A binder for this site on coronafacic acid synthetase, from Pseudomonadota, has to cover a largely nonpolar surface of uneven height. Small alanine and proline side chains lie beside bulkier leucine, methionine and aromatic ones, and a few polar groups need either water or a hydrogen-bonding partner.

The target sequence, which may be a single domain of the protein, is: MNVRSTLCEDIRSHNKPSLFATPLAWATSDFVQTLIDEAGEIQPSETGMIVVSDDCSLDTVRELAATAVQGKLSPLRFAGASPSIVVGLPALQQGIRGPTLALTMSPEHAVAPVIALITYWLTHSGIDAAIVVAHHRHGVRSHLFKGLVVRSIDAELGQQVMQLCNAASDEPAFPDRNE

The starting design is a 94-residue minibinder: GTAYLEFEVKDSDDIDATFVISNEKGDSVIFILEKGKLVILAVDADTNEVEKEYTIDVSGKDFTVSAELDDDGDYLIKILFDDGSLIKLESDDS

The two are predicted to dock like this:
């Protein structure tokens, strides 16, 4: 249950031909693959996923508009939604069939809703693992991905989610990109 | 600024969906639709704890949810069903 970090210098290098997927969605999917490989075995049918990113608002709106065309759900305004391609693509690639959510907000403000949702899933939704990814912009073109696989609610969860939602990297060797 | 969410649900038994509204501090209201249930979690950013939990049986019903959450973490949630009945949930409602 350790927070993992990966710095991506150019998310476009992850992009693949697709009708609807974006470079951010593909980079997120590649990060989730690495996270799962490091975390060990999960049961995809009992696994949920949350992706937090301030940059995924447009993707979230497109996914929700597609759902609304079917006439079952007609959202007018929201801060986050499910489904979204930024979480949907990683979930599809990993065969994850549990609940998914993209939070379209700055990760630094997402600690409370992330803890609450993970706790709800693990206690009420028949979920035995939650994958949580926070995407941070890190400089002009760099993107920082942090991730955690939560299998139980314990005393360290709060600190781990705070670390996930913190934009600080592994103390890079170069200074901040202040001009 | 006040965070707003409005959505309409038809045939709630076929929908699994989650929505979140948040203020700039991270106070949040989470809406979880799970096969005929609407679960609402009000979350306090200062404690990172669920302050209130509501569970509403919405099975077989069409309804509209409107919600607002202000910068102080105060919320007002209205659930209007197709039969005209209304549920109001407010912060400080105990």
């Amino acid at each position: 249950m350790n927070v993992r970090s990966t710095l991506c210098e150019d998310i476009r290098s992850h992009n693949k031909p697709s009708l609807f997927a974006t470079p951010l969605a593909w980079a997120t999917s590649d990060f989730v693959q690495t996270l799962i490989d490091e975390a060990g075995e999960i049961q995809p049918s009992e696994t949920g996923m949350i992706v937090v990113s301030d940059d995924c608002s447009l993707d979230t709106v497109r996914e929700l508009a597609a759902t609304a065309v079917q006439g079952k759900l007609s959202p007018l305004r929201f801060a986050g939604a499910s489904p979204s391609i930024v979480v949907g693509l990683p979930a599809l690639q990993q065969g994850i069939r549990g609940p998914t959510l993209a939070l379209t907000m700055s990760p630094e403000h997402a600690v409370a809703p992330v803890i609450a949702l993970i706790t709800y899933w693990l206690t009420h939704s028949g979920i035995d693992a939650a994958i949580v990814v926070a995407h941070h912009r890190h400089g002009v073109r760099s993107h920082l991905f942090k991730g955690l696989v939560v299998r139980s609610i314990d005393a360290e969860l709060g600190q781990q989610v705070m670390q996930l939602c913190n934009a600080a990297s592994d103390e890079p060797a170069f200074p901040d990109r202040n001009e | 600024g006040t965070a707003y969410l409005e959505f309409e649900v038809k045939d709630s038994d076929d929908i699994d969906a989650t929505f979140v509204i948040s203020n700039e501090k991270g106070d949040s209201v989470i809406f979880i639709l799970e096969k005929g249930k609407l679960v609402i979690l009000a979350v306090d950013a200062d404690t990172n704890e669920v302050e209130k939990e509501y569970t509403i049986d919405v099975s077989g019903k069409d309804f509209t949810v409107s919600a607002e959450l202000d910068d102080d973490g105060d919320y007002l949630i209205k659930i209007l069903f197709d039969d005209g009945s209304l549920i109001k949930l407010e912060s400080d409602d105990s």

Structures and binding effects alike come from a model, so experiments could show something different. Each step is compared with the baseline, the best design up to that point. Residues belong to the binder unless marked as the target's.

## Step 1: V43G

V43G is predicted to diminish binding sharply. In strand 4, V43 rests against target A112 and A116, whereas the glycine variant cannot be placed reliably. Glycine probably both uncovers these alanines and loosens the strand, and the starting design remains the baseline.

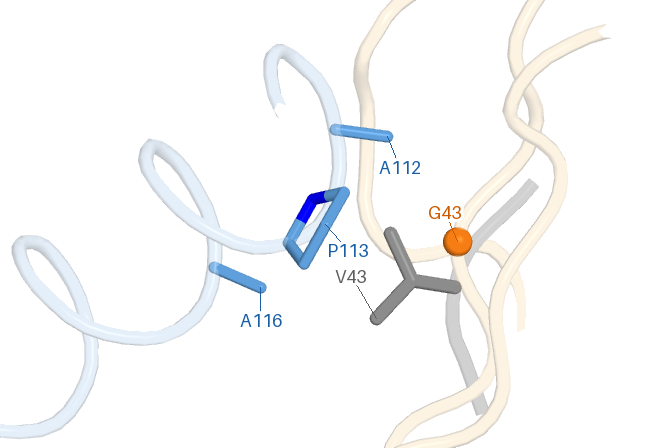
V43G is shown near target A112, P113 and A116, with the old side chain in gray, the new in orange and target residues in blue. Each close-up shows one of several predicted models, with close polar atoms joined by dashes; the text follows the consensus of the predictions, so the two can differ.

## Step 2: L5V and E6A

Together, L5V and E6A in strand 1 are predicted to be neutral. Valine keeps leucine's contact with target F78, while position 6 goes from grazing target S74 and R77 to grazing target F78. As the binder shifts, E34 gains a hydrogen bond to target Y120 and F19 leaves target L73, changes that may offset each other. Neither substitution is kept.

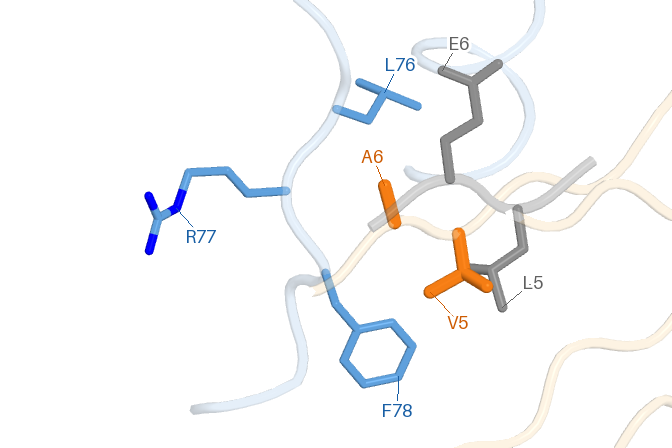
L5V and E6A are shown with target L76, R77 and F78.

## Step 3: E6K and D44S

With E6K and D44S, the design is more likely to bind, by the model. Position 6 gives up its faint contact with target S74 and R77, and position 44 in strand 4 still only brushes target A112. The binder moves and F19 loses target L73, so the contacts do not explain the gain. Both substitutions enter the baseline.

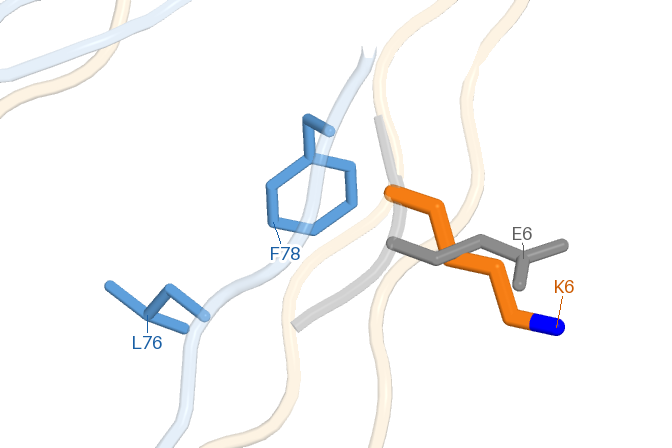
E6K is shown with target L76 and F78.

## Step 4: K6I and V20L

The pair K6I and V20L is predicted to be deleterious. Position 6 has no stable contact either way. In strand 2, V20 sits against target L103, but leucine only skims target L103 and P113, and I32 loses target L117. The longer side chain may displace the sheet, although its effect is not isolated. The pair is dropped.

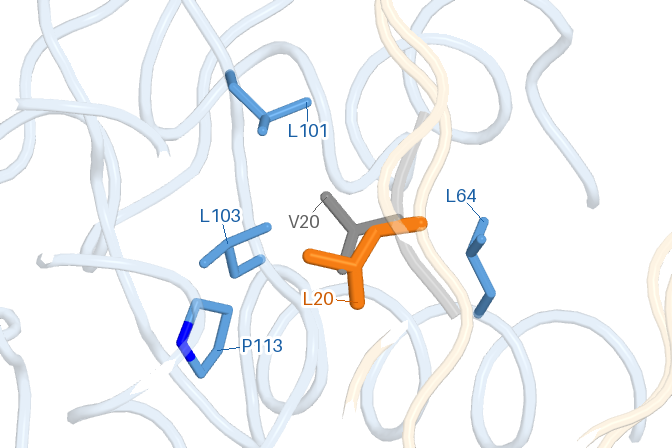
V20L is shown with target L64, L101, L103 and P113.

## Step 5: V9E, I32Y and D71E

Combining V9E, I32Y and D71E makes the design far less likely to bind, by the model. Of the original residues, only I32 in strand 3 makes steady contact, with target L117 and Y120, and the variant has no reliable bound arrangement. Tyrosine may crowd that patch, or a charge at position 9 may disturb strand 1. The baseline stands.

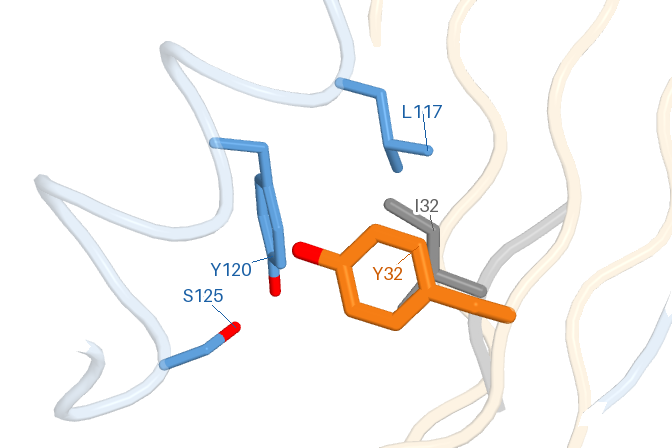
I32Y is shown with target L117, Y120 and S125, with the variant overlaid on the earlier design's pose.

## Step 6: I15T

I15T is predicted to leave binding about the same. This loop position loses a marginal contact with target K72 as the binder shifts, which suggests that the contact contributes little. The substitution is not adopted at this step.

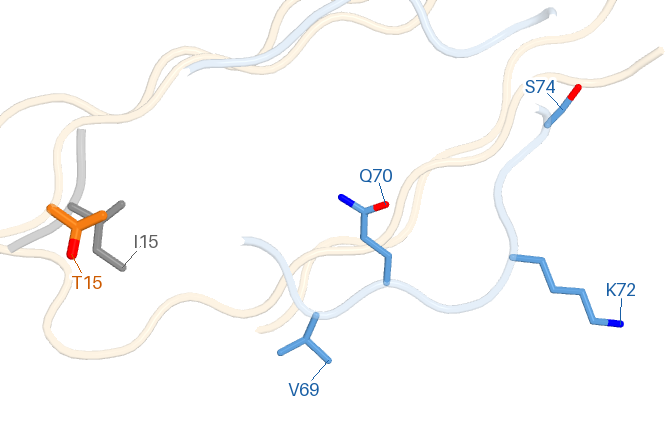
I15T is shown with target V69, Q70, K72 and S74.

## Step 7: G73A

G73A is predicted to boost binding and joins the baseline. The pose changes, but neither residue at this strand 7 position makes steady contact with the target. Alanine restricts the backbone more than glycine does, so it may help indirectly by steadying the sheet.

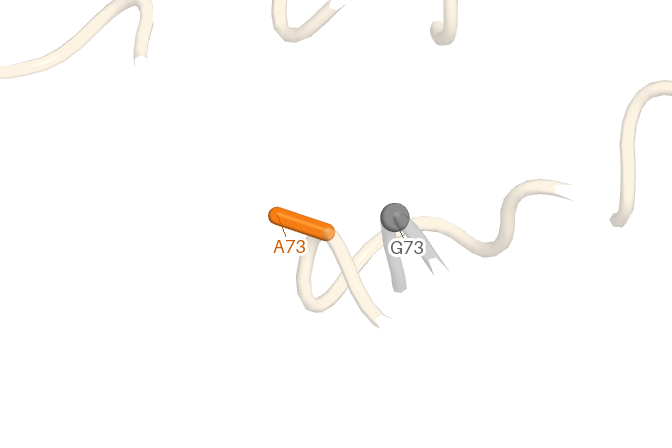
G73A is shown with no target residue near enough to draw.

## Step 8: D14L and I30M

D14L with I30M is predicted to diminish binding. Loop position 14 has no stable contact before or after. In strand 3, methionine keeps the contact of I30 with target P113 and also reaches target L117, while E34 gains packing and a hydrogen bond with target Y120. These additions do not explain the decline, which might reflect an exposed leucine or the loss of strand-favoring isoleucine. Neither substitution is retained.

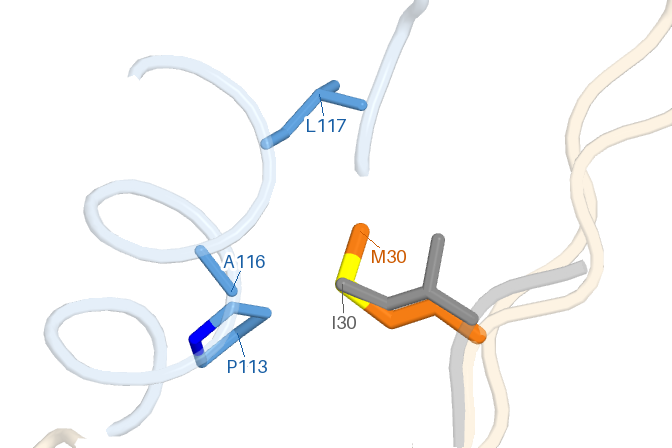
I30M is shown with target P113, A116 and L117.

## Step 9: Y4K, I15T and E53K

The set Y4K, I15T and E53K is predicted to be beneficial. None of the original residues makes steady contact, and positions 4 and 15 still make none. K53 in strand 5, however, forms a hydrogen bond to target H124, and in the shifted pose F19 meets target A81. Lysine's long reach and donor group plausibly suit the histidine, though the gain cannot be assigned to it alone. All three are carried forward.

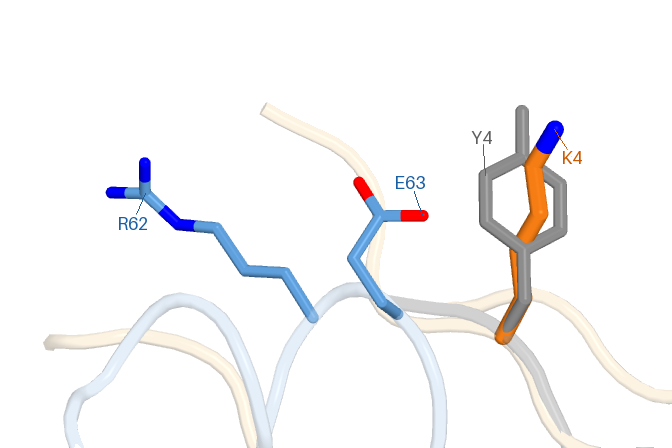
Y4K is shown with target R62 and E63, with the old binder overlaid on the new pose.

## Step 10: A45S and E51T

With A45S and E51T, the design is about as likely to bind, by the model. Despite a change in pose, loop position 45 still just brushes target A112, and position 51 in strand 5 still has no stable partner. The baseline is unchanged.

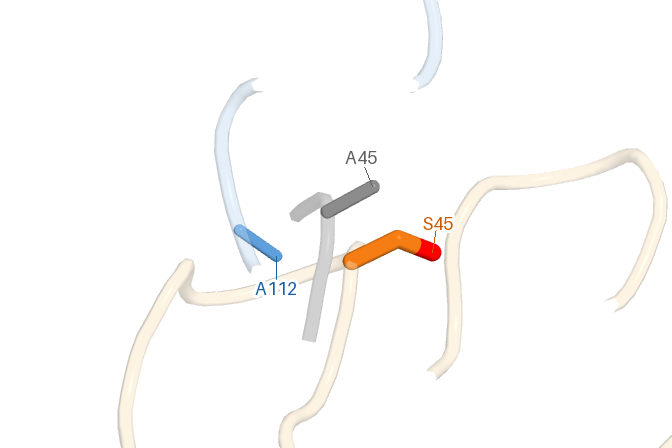
A45S is shown with target A112.

## Step 11: T15D and N48D

T15D and N48D are jointly predicted to be deleterious. Position 15 has no steady contact in either form. N48 in strand 5 lies against target V111, A112 and I115, but aspartate keeps only the alanine contact. A charged group is probably harder to bury on this nonpolar patch than a neutral amide, although T15D may also contribute. Both are discarded.

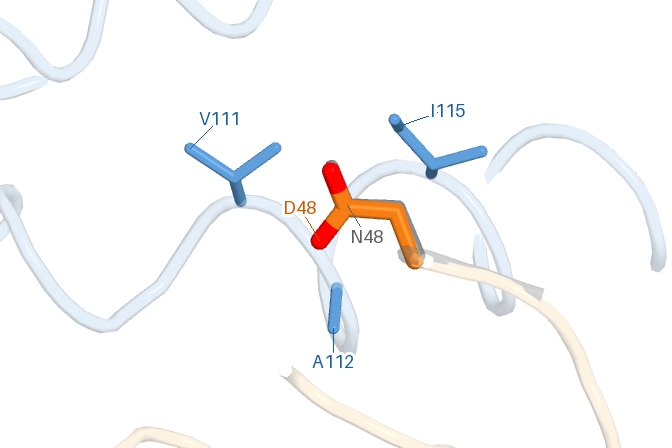
N48D is shown with target V111, A112 and I115.

## Step 12: L5I and S28V

L5I plus S28V is predicted to diminish binding greatly. Position 5 loses a slight contact with target A65, while position 28 in strand 3 stays against target P113. The binder shifts, breaking the backbone hydrogen bond between E24 and target H109 and parting L41 from target Y120. Valine may be too bulky beside the proline, but the two substitutions are not tested separately. Neither is kept.

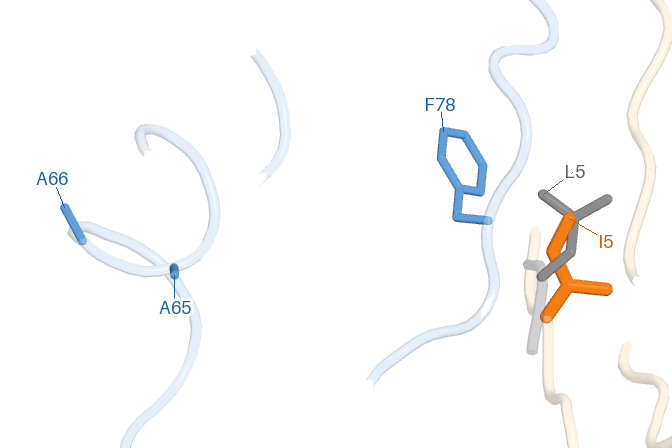
L5I is shown with target A65, A66 and F78.

## Step 13: K10R, A45Q and K53I

K10R, A45Q and K53I together leave the design much less likely to bind, by the model. Loop position 10 still lacks a steady contact, and position 45 still grazes target A112. Isoleucine cannot replace the hydrogen bond from K53 to target H124. In addition, L41 loses target Y120 and N48 loses target I115. This fits a useful role for K53, though the larger glutamine could also interfere. The baseline holds.

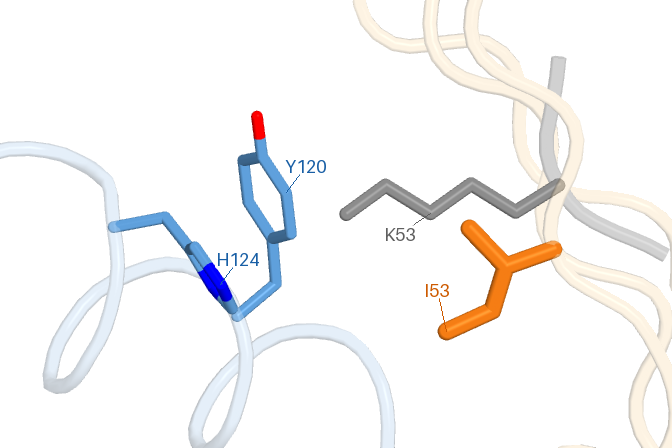
K53I is shown with target Y120 and H124.

## Step 14: E24G and I30R

The pairing of E24G with I30R is predicted to be strongly deleterious. In the baseline, loop residue E24 makes a backbone hydrogen bond with target H109, and I30 covers target P113. The model finds no dependable placement for the variant. Arginine may put a charge on a nonpolar surface, and glycine may loosen the loop. Both are dropped.

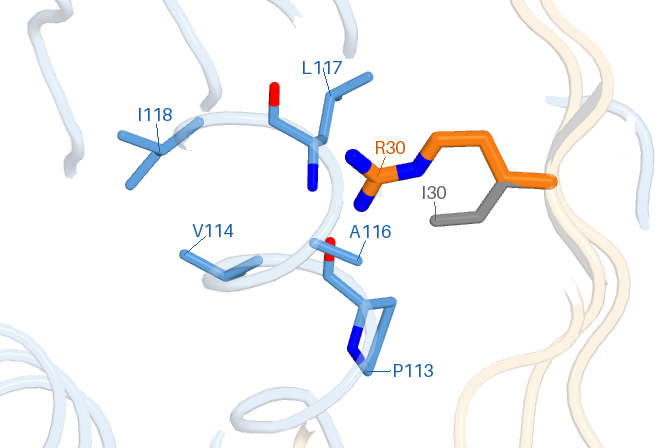
I30R is shown with target P113, V114, A116, L117 and I118, with the variant overlaid on the earlier design's pose.

## Step 15: F81L

F81L is predicted to be neutral. The pose shifts, but neither side chain at this strand 7 position engages the target steadily. One hydrophobic residue apparently stands in for the other, and the baseline keeps F81.

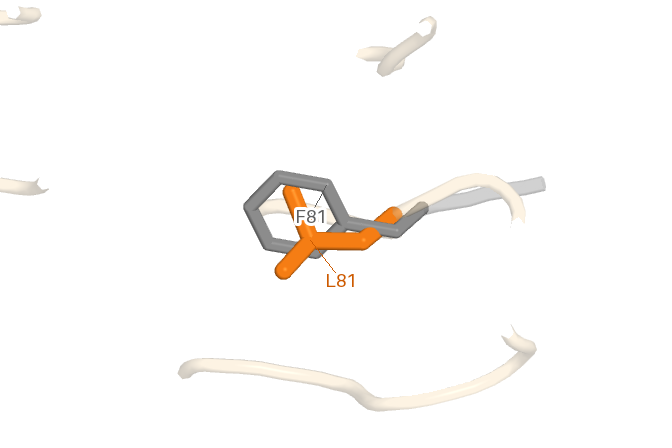
F81L is shown with no target residue near enough to draw.

## Step 16: A45S

A45S alone is predicted to leave binding essentially unchanged. Serine skims target A112 as alanine does, while F19 loses target A81 in the shifted pose. Together with step 10, this suggests that either small residue is tolerated here. A45 stays.

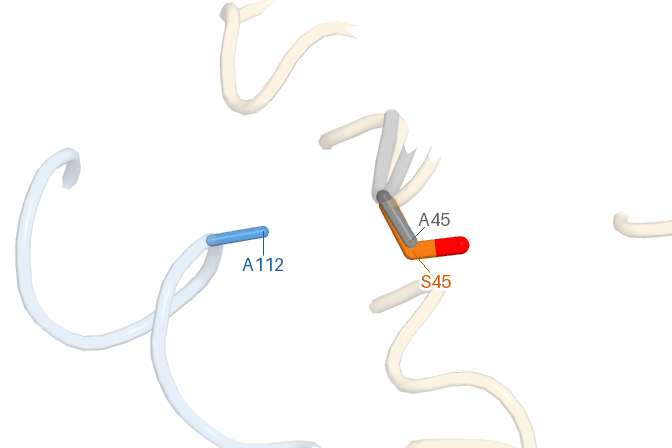
A45S is shown beside target A112.

## Step 17: F7Y, E24V and V43I

The combination F7Y, E24V and V43I is predicted to diminish binding severely. Position 7 in strand 1 loses its light contact with target F78, while V24 preserves the backbone hydrogen bond with target H109. I43 keeps target A112 and A116 and adds target P113, and I30 reaches target L117 as the binder shifts. The contacts do not account for so large a decline, and no single substitution can be blamed. None is adopted.

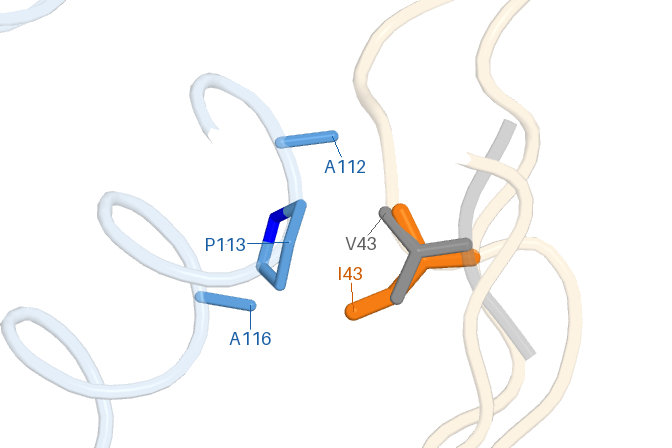
V43I is shown with target A112, P113 and A116.

## The final design

The best design is the baseline from step 9, which carries Y4K, E6K, I15T, D44S, E53K and G73A. It is far more likely to bind than the starting design, by the model.

Its sequence is: GTAKLKFEVKDSDDTDATFVISNEKGDSVIFILEKGKLVILAVSADTNEVEKKYTIDVSGKDFTVSAELDDDADYLIKILFDDGSLIKLESDDS

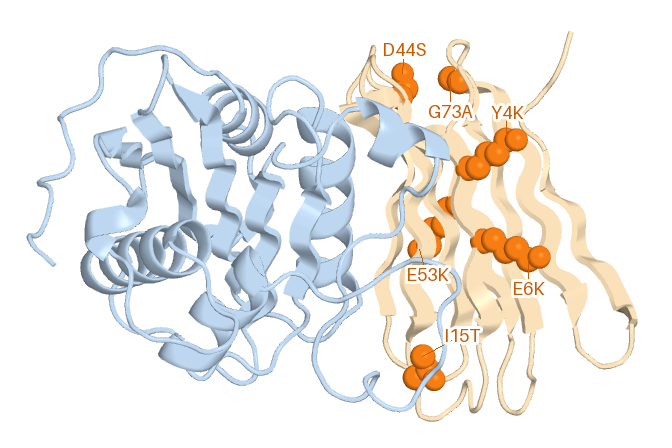
The final complex is shown with the target in pale blue, the binder in pale orange and side chains that differ from the start as orange spheres.

## What the target wants

The predictions favor a mostly nonpolar sheet face made of small and medium side chains. In strand 2, T18, V20 and S22 meet target L101, L103 and M105, and aromatic F19 meets target F78 and A81. Small S28 and branched I30 cover target P113, and V43 covers target A112 and A116. Aliphatic I32, V39 and L41 gather at target Y120, with I32 also reaching target L117.

Around this face, the model favors a neutral amide at position 48, against target V111, A112 and I115, and a long hydrogen-bond donor at position 53 for target H124. E34 bonds to target S125, and E24 keeps its backbone bond with target H109. Away from the interface, alanine is preferred to glycine at position 73.

The clearest thing to avoid is glycine at position 43. The predictions also disfavor designs with larger side chains at positions 20, 28, 30 or 32, charge at 30 or 48, or isoleucine at 43 or 53, although each of these comes with other substitutions. Extra contacts alone do not reliably improve predicted binding.